User: The target is a cytoplasmic protein from bacteria.
Target sequence: MKKAAILTFTSEKSVFFHALINVIDMKDKGMDTILILEGASTKFLEDMVREDRDFHQLYLKLKERAIIGAICFACSKMTKTLELAESEFLPICGSLEGHVPLNEYVEAGYQIITF
Starting antibody, VH and VL: VH: EVQLVESGGGLVQPGGSLRLSCSASGFFFSHNVMHWVRQVPGKGLVWISFTRGFGGSTAYADSVRGRFIISRDNAKNTLYLEMNNLRGEDTAVYYCARVSNFRVDWGQGTLVTVSS VL: DIQLTQSPDSLAVSLGERATINCKSSQSLYNDYSRRNYLNWYQQRPGQPPRLLIHWASRRASGVPDRFSGSGFGTDFTLTITSLQAEDVAIYYCQQLLKPPFTFGQGTKLEIK

The predicted pose of the binder on its target:
Amino acid sequence: MKKAAILTFTSEKSVFFHALINVIDMKDKGMDTILILEGASTKFLEDMVREDRDFHQLYLKLKERAIIGAICFACSKMTKTLELAESEFLPICGSLEGHVPLNEYVEAGYQIITF
Amino acid sequence: EVQLVESGGGLVQPGGSLRLSCSASGFFFSHNVMHWVRQVPGKGLVWISFTRGFGGSTAYADSVRGRFIISRDNAKNTLYLEMNNLRGEDTAVYYCARVSNFRVDWGQGTLVTVSS
Amino acid sequence: DIQLTQSPDSLAVSLGERATINCKSSQSLYNDYSRRNYLNWYQQRPGQPPRLLIHWASRRASGVPDRFSGSGFGTDFTLTITSLQAEDVAIYYCQQLLKPPFTFGQGTKLEIK
Repeated sequence: MKKAAILTFTSEKSVFFHALINVIDMKDKGMDTILILEGASTKFLEDMVREDRDFHQLYLKLKERAIIGAICFACSKMTKTLELAESEFLPICGSLEGHVPLNEYVEAGYQIITF
Repeated sequence: EVQLVESGGGLVQPGGSLRLSCSASGFFFSHNVMHWVRQVPGKGLVWISFTRGFGGSTAYADSVRGRFIISRDNAKNTLYLEMNNLRGEDTAVYYCARVSNFRVDWGQGTLVTVSS
Repeated sequence: DIQLTQSPDSLAVSLGERATINCKSSQSLYNDYSRRNYLNWYQQRPGQPPRLLIHWASRRASGVPDRFSGSGFGTDFTLTITSLQAEDVAIYYCQQLLKPPFTFGQGTKLEIK
């Protein structure tokens, strides 16, 4: 089984949209896929969780498929979305200077794809 | 396929100690929020403790605070509950659970009996 | 600590009829930032671990039949089972997930009359 970790840093909604639709499609086609939110992309948690926002319907699909693998601790603090991630019981990681260590995923056999 | 398997239950005398383990598979265990919940046979569910993967955030029910210690070993995909100074009221089936992504995955439970 | 009180403690309902179970919280379960009520409903059949039915007070978990529905806001929540079936005999629990300790209601036993 192929393993892919979709890592997002982007601040651009259109790029983030493509990351979300691809991670969902890859999961639906049988890949072991996870999504990692880093950098400015952690800001989009608000747009994902709130019902009337741009990414809410995609967030429902991510949650149903258990795709979200990590939310960066330091980055979500900076974008003021850490509390949202905590209230949603999303996985939060910060073991590399407050950030997500990519080595965990490489050692677990994941191909890293960045947006 | 998410699987959670508890072990380490058994008969122990009051004042004794016991360590429960929960072996996890079928998901990337690191960073997932994990819980312990217990149920006295024939009674309701009682939340015991949780731990987040990062930040060391943990919490305990008042009835076990200071006596029980939740911990995890991400390298072994294992959640632990160290139970100290056990009392008769701690007799229950202990479940581990993952709360994530519109899912709550439960183990089968392990029975702890505290009796002389 | 947030206390959850379920009512009734038990009920018996005829096959095909409607069952209603209430859960009342001592504090609001609404999070102003996420704009969600953090209340789950669980079904527990004899000898089995609990099964998640409802998340966010009103969203059905995957694989849960449409006859199960959740509603409510703040402190008052309801689980409704329409067209009751024999396999629905179980104990039902609510749980708040707003803040620790993440307490459960005392449970409601549902039987077929």
The structures and binding effects discussed here are all computed; none has been measured. Numbering runs sequentially along each chain, and "the template" means the best design so far, beginning with this antibody. The first design changes VH His31 to Asn. His31, in the first heavy-chain loop, packs against the target's Pro91 and Cys93 and hydrogen-bonds to its Glu104. Is the binder predicted to bind better or worse after this mutation?

Expert: Neither; predicted binding is similar, so the template stays as it is. Asn31 still packs against Pro91 and Cys93 and adds Ile92, but it loses the hydrogen bond to Glu104. The likely reason is that Asn is also small and polar, so it suits the same surroundings.

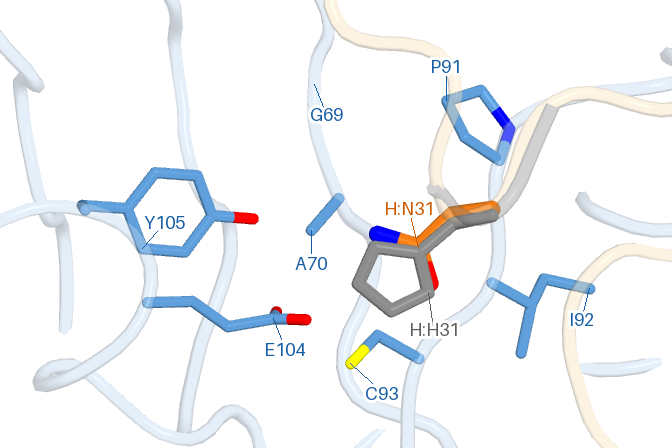
VH His31 to Asn, with the old side chain in gray, the new one in orange, and target residues including Pro91, Cys93 and Glu104 in blue. Here and below, any dashes link polar atoms that lie close in one sampled model; the description keeps to bonds found in a majority of the models.

User: Next, VL Asn31 to His, in the first light-chain loop. Asn31 only grazes the target's Ser87. Verdict on this mutation?

Expert: Neutral, by prediction, and the template is unchanged. His31 packs against the target's Glu83 and Ser87 and hydrogen-bonds to Glu83. Those contacts look like a gain, yet they bring no predicted benefit, and the structure doesn't show why.

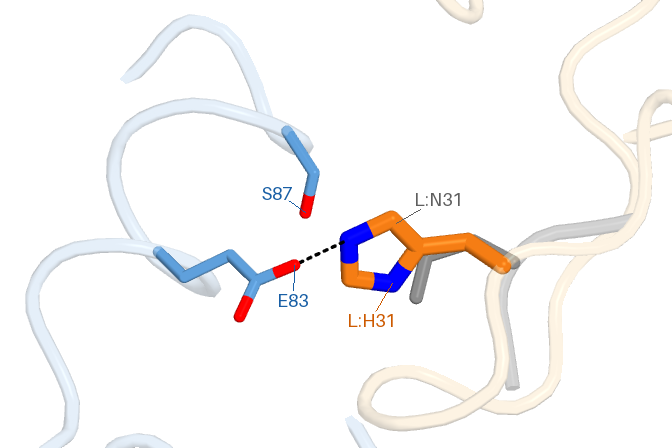
VL Asn31 to His, beside target residues Glu83 and Ser87.

User: The next design has three mutations: VH His31 to Arg, VL Arg59 to Asn and VL Ala61 to Val. His31 has the contacts already described. Arg59, in the second light-chain loop, packs on the target's Leu60 and forms a salt bridge with Glu64. Ala61 has no lasting contact. Would this set be a step backward for the binder?

Expert: Yes, predicted binding worsens, and none of the three is kept. Arg31 does pair with the target's Glu104 and also reaches Tyr105. Asn59, however, has no steady contact, and Val61 gains none. The lost salt bridge to Glu64 is a plausible cause, since Asn carries no charge, but the three mutations aren't separated.

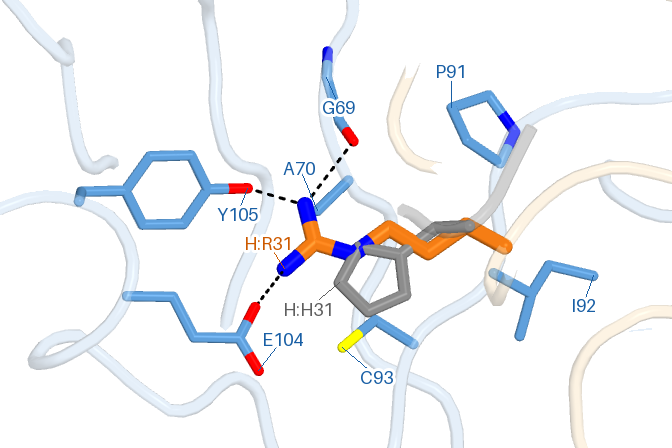
VH His31 to Arg, near target residues Pro91, Cys93, Glu104 and Tyr105.

User: Another triple: VH Phe54 to Tyr, VH Val99 to Phe and VL Arg35 to Lys. Phe54, in the second heavy-chain loop, packs on the target's Phe73, Cys93, Gly94 and Ser95. Val99, in the third, packs on Phe89. Arg35, in the first light-chain loop, lies against Arg50, a like charge. I would like to ask, if you don't mind, whether this is bad news for the predicted binding of the binder.

Expert: Neither good nor bad: the prediction is about level, and the template stands. Tyr54 keeps most of the packing, trades Cys93 for Gly98, and hydrogen-bonds to the backbone of Gly94. Phe99 stays on Phe89, and Lys35 still faces Arg50's like charge. Elsewhere, VL Arg36 gains a salt bridge with Glu88 but loses its hydrogen bond to His56. Gains and losses may simply offset each other.

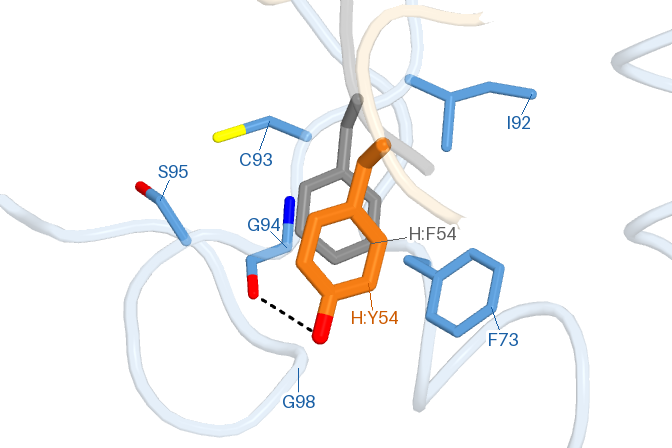
VH Phe54 to Tyr, among target residues Phe73, Cys93, Gly94, Ser95 and Gly98.

User: Now a single mutation, VL Phe102 to Leu, in the third light-chain loop. Phe102 packs on the target's Phe89. Say whether it raises predicted binding.

Expert: It doesn't; predicted binding is flat, and Phe102 remains in the template. Leu102 still packs on Phe89. A nonpolar side chain seems to be enough here, aromatic or not.

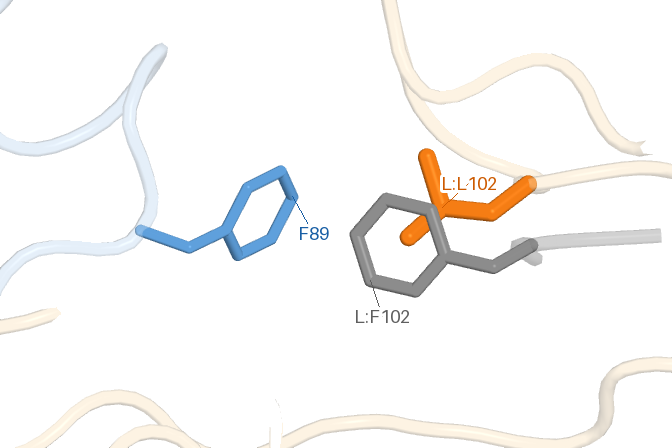
VL Phe102 to Leu, facing target residue Phe89.

User: VL Trp56 to Asn comes next, in the second light-chain loop. Trp56 packs across the target's His56, Tyr59, Leu60 and Glu88, and hydrogen-bonds to Glu88. Does the prediction have the binder binding better or worse after this mutation?

Expert: Worse, according to the prediction, so Trp56 stays. Asn56 makes no steady contact. VL Arg35 and Arg36 pick up salt bridges with the target's Asp52 and Glu88, but these don't make up the difference. The probable reason is size: Asn is too small and polar to replace Trp's broad nonpolar surface.

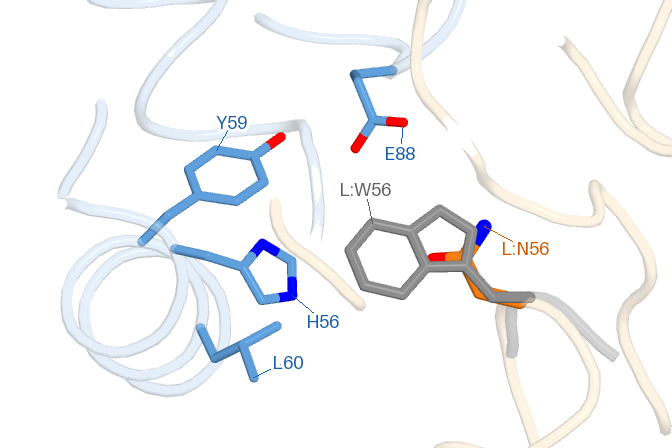
VL Trp56 to Asn, near target residues His56, Tyr59, Leu60 and Glu88.

User: What about VL Ser34 to Leu, in the first light-chain loop? Ser34 makes only slight contact with the target's Val49, Arg50 and Leu84. Verdict on this mutation?

Expert: Beneficial, by prediction: Leu34 joins the template. It packs on the target's Val49, a nonpolar match that small, polar Ser can't offer, and this probably helps. Nearby, VL Tyr33 now hydrogen-bonds to Glu46 and Arg50, while VL Arg35 packs on Glu51 and no longer sits against Arg50's like charge.

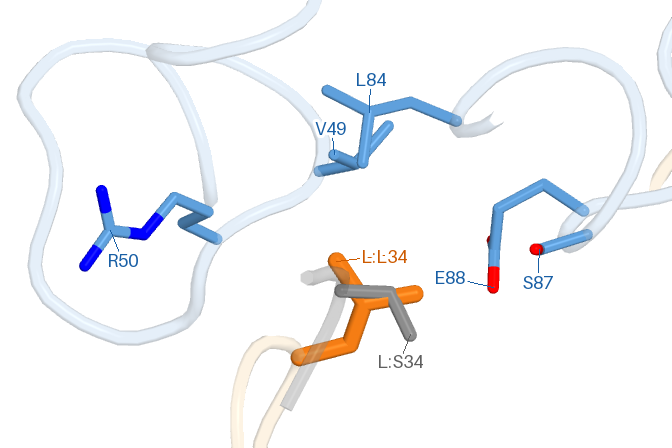
VL Ser34 to Leu, beside target residues Val49, Arg50 and Leu84.

User: With Leu34 in place, the next design combines VH Ser30 to Asp, VL Tyr33 to Ile and VL Tyr38 to Phe. Ser30 brushes the target's Ile92 and Glu104. Tyr33 packs on Glu46, Arg50 and Leu84 and hydrogen-bonds to the first two. Tyr38 packs on and hydrogen-bonds to Glu88. Would this set be a step backward for the binder?

Expert: Yes, predicted binding worsens, and the template keeps all three original residues. Asp30 sits near Glu104, another negative charge. Ile33 packs only on Arg50, and Phe38 barely meets Ser87 and Glu88. Repulsion at Glu104 and the loss of both tyrosines' hydrogen bonds are likely contributors, though their shares can't be told apart.

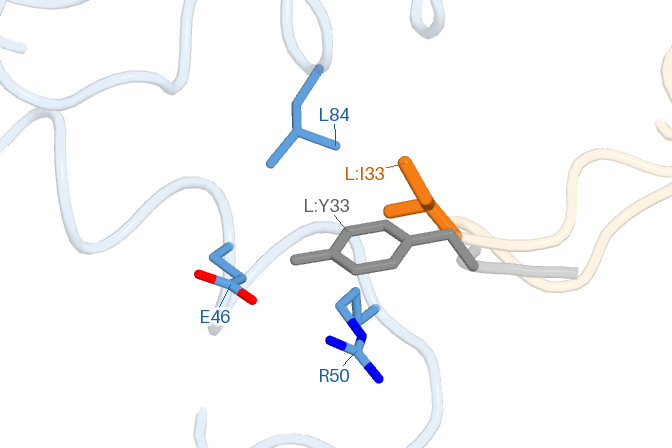
VL Tyr33 to Ile, among target residues Glu46, Arg50 and Leu84.

User: A related set: VH Asn32 to Tyr, VL Tyr33 to Phe and VL Tyr38 to Leu. Asn32, in the first heavy-chain loop, barely meets the target's Pro91; the two tyrosines have the contacts just described. I would like to ask, if you don't mind, whether this is bad news for the predicted binding of the binder.

Expert: No, neither good nor bad: predicted binding is about the same, and the template doesn't change. Tyr32 packs on Pro91. Phe33 keeps the packing on Glu46, Arg50 and Leu84, while Leu38 has no steady contact. The new packing at Pro91 may offset what is lost at position 38, but the design doesn't separate them.

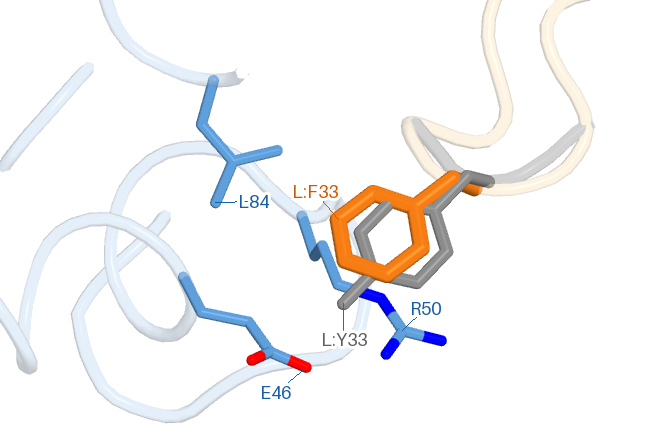
VL Tyr33 to Phe, among target residues Glu46, Arg50 and Leu84.

User: Now three VH mutations together: Asn32 to Tyr, Phe54 to Tyr and Val99 to Phe. In the template, Asn32 barely meets the target's Pro91, Phe54 packs on Phe73, Cys93, Gly94 and Ser95, and Val99 packs on Phe89. Say whether they raise predicted binding.

Expert: They do, by prediction, and all three enter the template. Tyr32 packs on Pro91, Tyr54 keeps Phe73, Gly94 and Ser95, and Phe99 stays on Phe89. VH Asn101 shifts too, with its backbone hydrogen-bonding to Lys63 and to the backbone of Phe89. Added aromatic surface may help, but the credit belongs to the set, not to any one member.

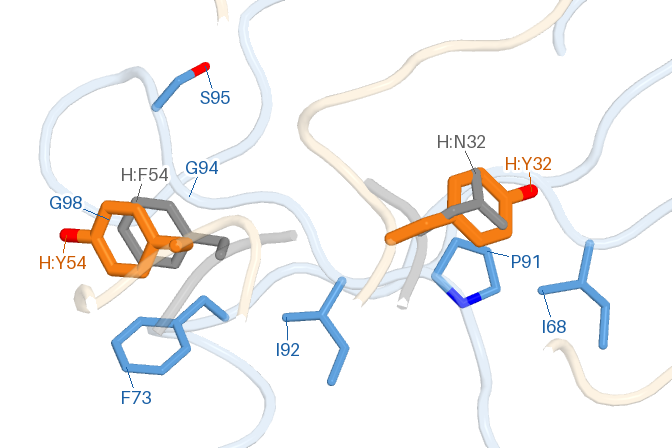
VH Asn32 to Tyr and Phe54 to Tyr, near target residues Phe73, Pro91, Gly94 and Ser95.

User: On that template, consider VH Phe28 to Glu, VH Ser100 to Val and VL Leu34 to Tyr. Phe28, in the first heavy-chain loop, packs on the target's Glu104 and Tyr105. Ser100, in the third, barely meets Phe89, and Leu34 packs on Val49. Is the binder expected to bind better or worse with this set?

Expert: Much worse, by prediction, so the template is kept. Tyr34 still packs on Val49 and adds Arg50 and Leu84, and Val100 touches as little as Ser did. Glu28 has no steady contact. Bringing a negative charge near Glu104 in place of a nonpolar ring is the likeliest harm, though the set doesn't prove it.

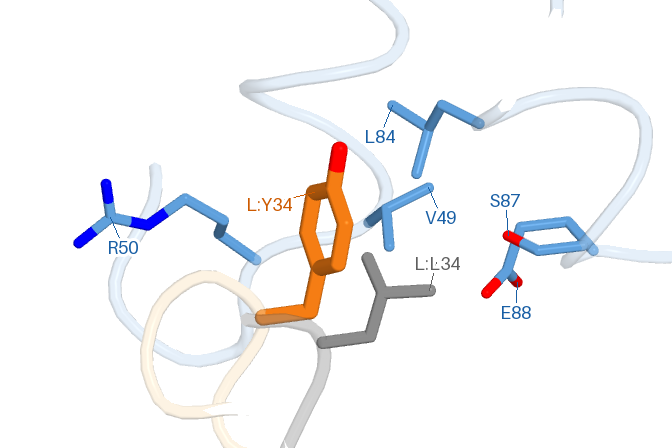
VL Leu34 to Tyr, beside target residues Val49, Arg50 and Leu84.

User: VH Phe99 to Leu, alone. Phe99 packs on the target's Phe89. Verdict on this mutation?

Expert: Neutral, by prediction; Phe99 stays in the template. Leu99 barely touches Phe89, and Asn101 loses its backbone hydrogen bonds. In exchange, VH Phe102 packs on the target's Glu64 and VH Arg103 hydrogen-bonds to that residue's backbone. These changes may balance out.

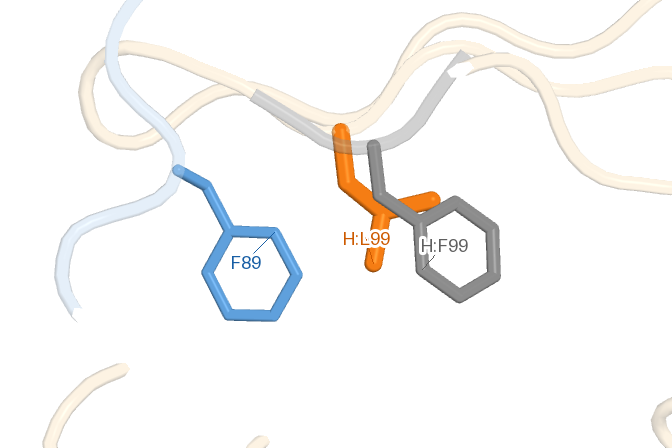
VH Phe99 to Leu, facing target residue Phe89.

User: VL Leu97 to Met, in the third light-chain loop, where Leu97 packs on the target's Phe89. Would it be a step backward for this binder?

Expert: No, more like standing still, by prediction, and the template keeps Leu97. Met97 packs on Phe89 as well. Both side chains are nonpolar and similar in size, which probably explains the tie.

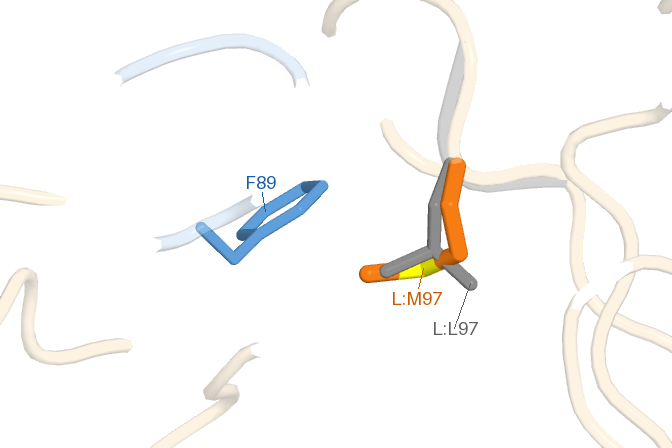
VL Leu97 to Met, facing target residue Phe89.

User: Back to VH His31, this time to Leu. In the current template, His31 packs on the target's Pro91 and Cys93, hydrogen-bonds to Glu104 and to the backbone of Gly69, and pairs backbone to backbone with Ile92. I would like to ask, if you don't mind, whether this is bad news for the predicted binding of the binder.

Expert: Yes, it's very bad news: a large predicted loss, and His31 stays. Leu31 packs on Ala70, Pro91, Ile92 and Cys93 and keeps the backbone pairing, but both side-chain hydrogen bonds go. A nonpolar side chain probably suits this partly polar spot poorly, even with more packing.

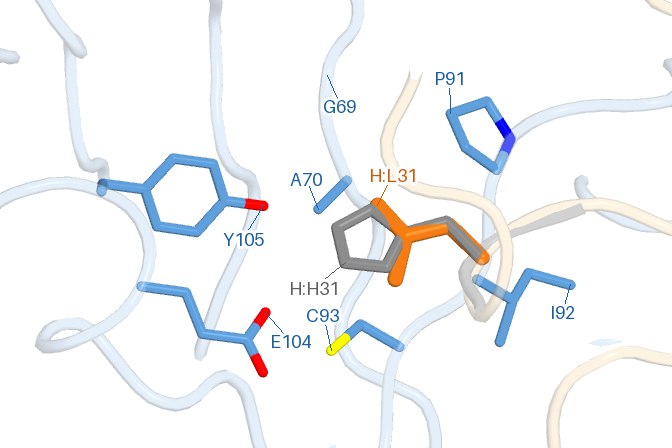
VH His31 to Leu, near target residues Gly69, Ala70, Pro91, Ile92 and Glu104.

User: Next, VH Arg52 to Tyr, VH Asn101 to Trp and VL Arg36 to Trp. Arg52 packs on and forms a salt bridge with the target's Glu86. Asn101 packs on Leu90 and makes backbone hydrogen bonds to Lys63 and Phe89. Arg36 forms a salt bridge with Glu88 and hydrogen-bonds to the backbone of Val49. Say whether this set raises predicted binding.

Expert: It doesn't; it lowers predicted binding by a wide margin, and the template is unchanged. Trp101 spreads over many residues, including Tyr59, Leu62, Lys63 and Leu90. Tyr52 still packs on Glu86, and Trp36 packs on Leu60 and Glu88. Losing two positive charges that pair with Glu86 and Glu88 is a likely cause, but the bulky Trp101 can't be ruled out.

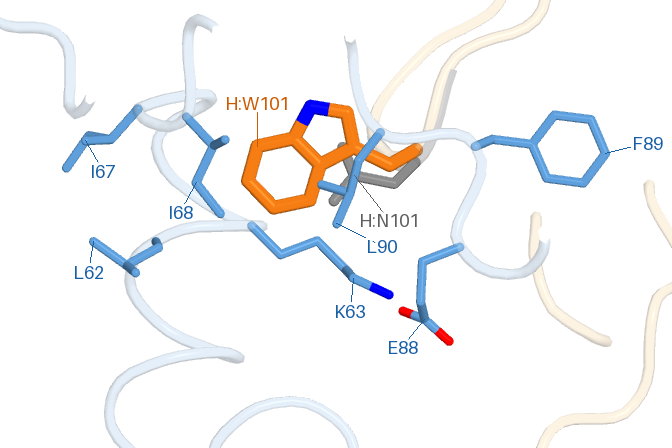
VH Asn101 to Trp, among target residues Leu62, Lys63, Ile68, Phe89 and Leu90.

User: And VH His31 to Asn again, now on the current template, where His31 has the contacts given for the Leu design. Is predicted binding better or worse after this mutation?

Expert: Neither; it should be similar, so His31 remains. Asn31 keeps the packing, the backbone pairing with Ile92 and the hydrogen bond to Gly69's backbone, and it exchanges Glu104 for Tyr105 as a hydrogen-bond partner. Its polarity again seems to be what makes it an acceptable substitute.

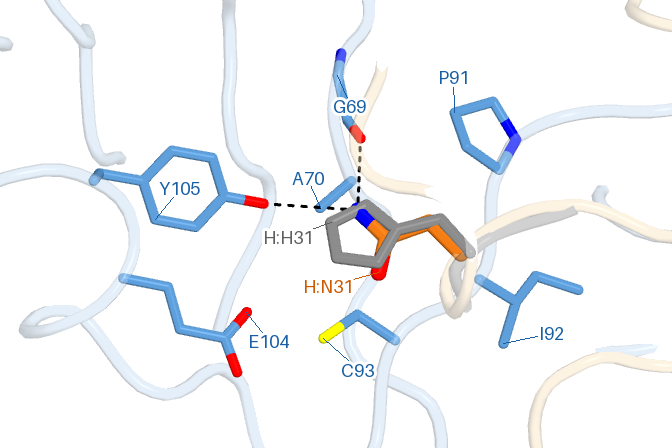
VH His31 to Asn in the later template, near target residues Gly69, Pro91, Ile92, Glu104 and Tyr105.

User: Which design is best overall, going by the predictions?

Expert: The one carrying VL Ser34 to Leu with VH Asn32 to Tyr, Phe54 to Tyr and Val99 to Phe. Its predicted binding is better than the starting antibody's.
Final VH and VL: VH: EVQLVESGGGLVQPGGSLRLSCSASGFFFSHYVMHWVRQVPGKGLVWISFTRGYGGSTAYADSVRGRFIISRDNAKNTLYLEMNNLRGEDTAVYYCARFSNFRVDWGQGTLVTVSS VL: DIQLTQSPDSLAVSLGERATINCKSSQSLYNDYLRRNYLNWYQQRPGQPPRLLIHWASRRASGVPDRFSGSGFGTDFTLTITSLQAEDVAIYYCQQLLKPPFTFGQGTKLEIK

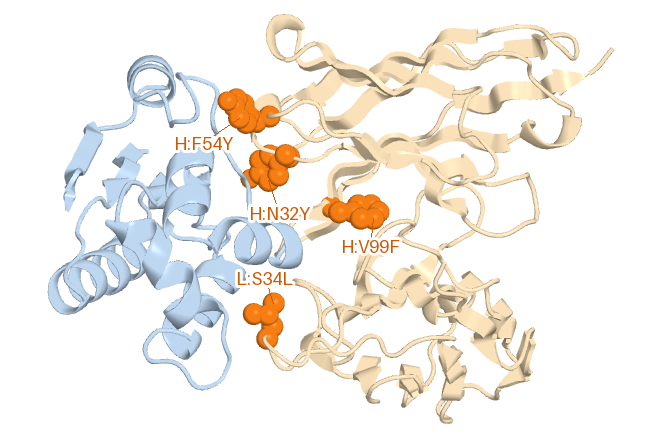
The whole final complex, with the target in pale blue, the binder in pale orange and the changed side chains as orange spheres.

User: So what does this target want from a binder?

Expert: The predictions favor a broad nonpolar side chain at VL position 56, where Trp covers the target's Tyr59 and Leu60 and Asn fares worse. They favor Leu over Ser at VL34, against Val49. Around Phe89, nonpolar side chains are enough: Leu or Met at VL97, Phe or Leu at VL102 and at VH99.

VH31 wants a small or medium polar side chain. His and Asn are interchangeable there, Leu is strongly disfavored, and Arg appeared only in a losing set. Tyr at VH32 and VH54 belongs to a winning set, but its separate value is unknown.

The target's surface is rich in acids, so keeping Arg at VL36, VL59 and VH52 looks prudent, as does avoiding Asp at VH30 and Glu at VH28, near Glu104. Those warnings come from combined mutations and are less certain. So is the case for an aromatic residue at VL33: Phe came in a neutral set, Ile in a worse one. Finally, extra contacts alone aren't a reliable guide: Leu at VH31 gains packing and still loses badly in the predictions.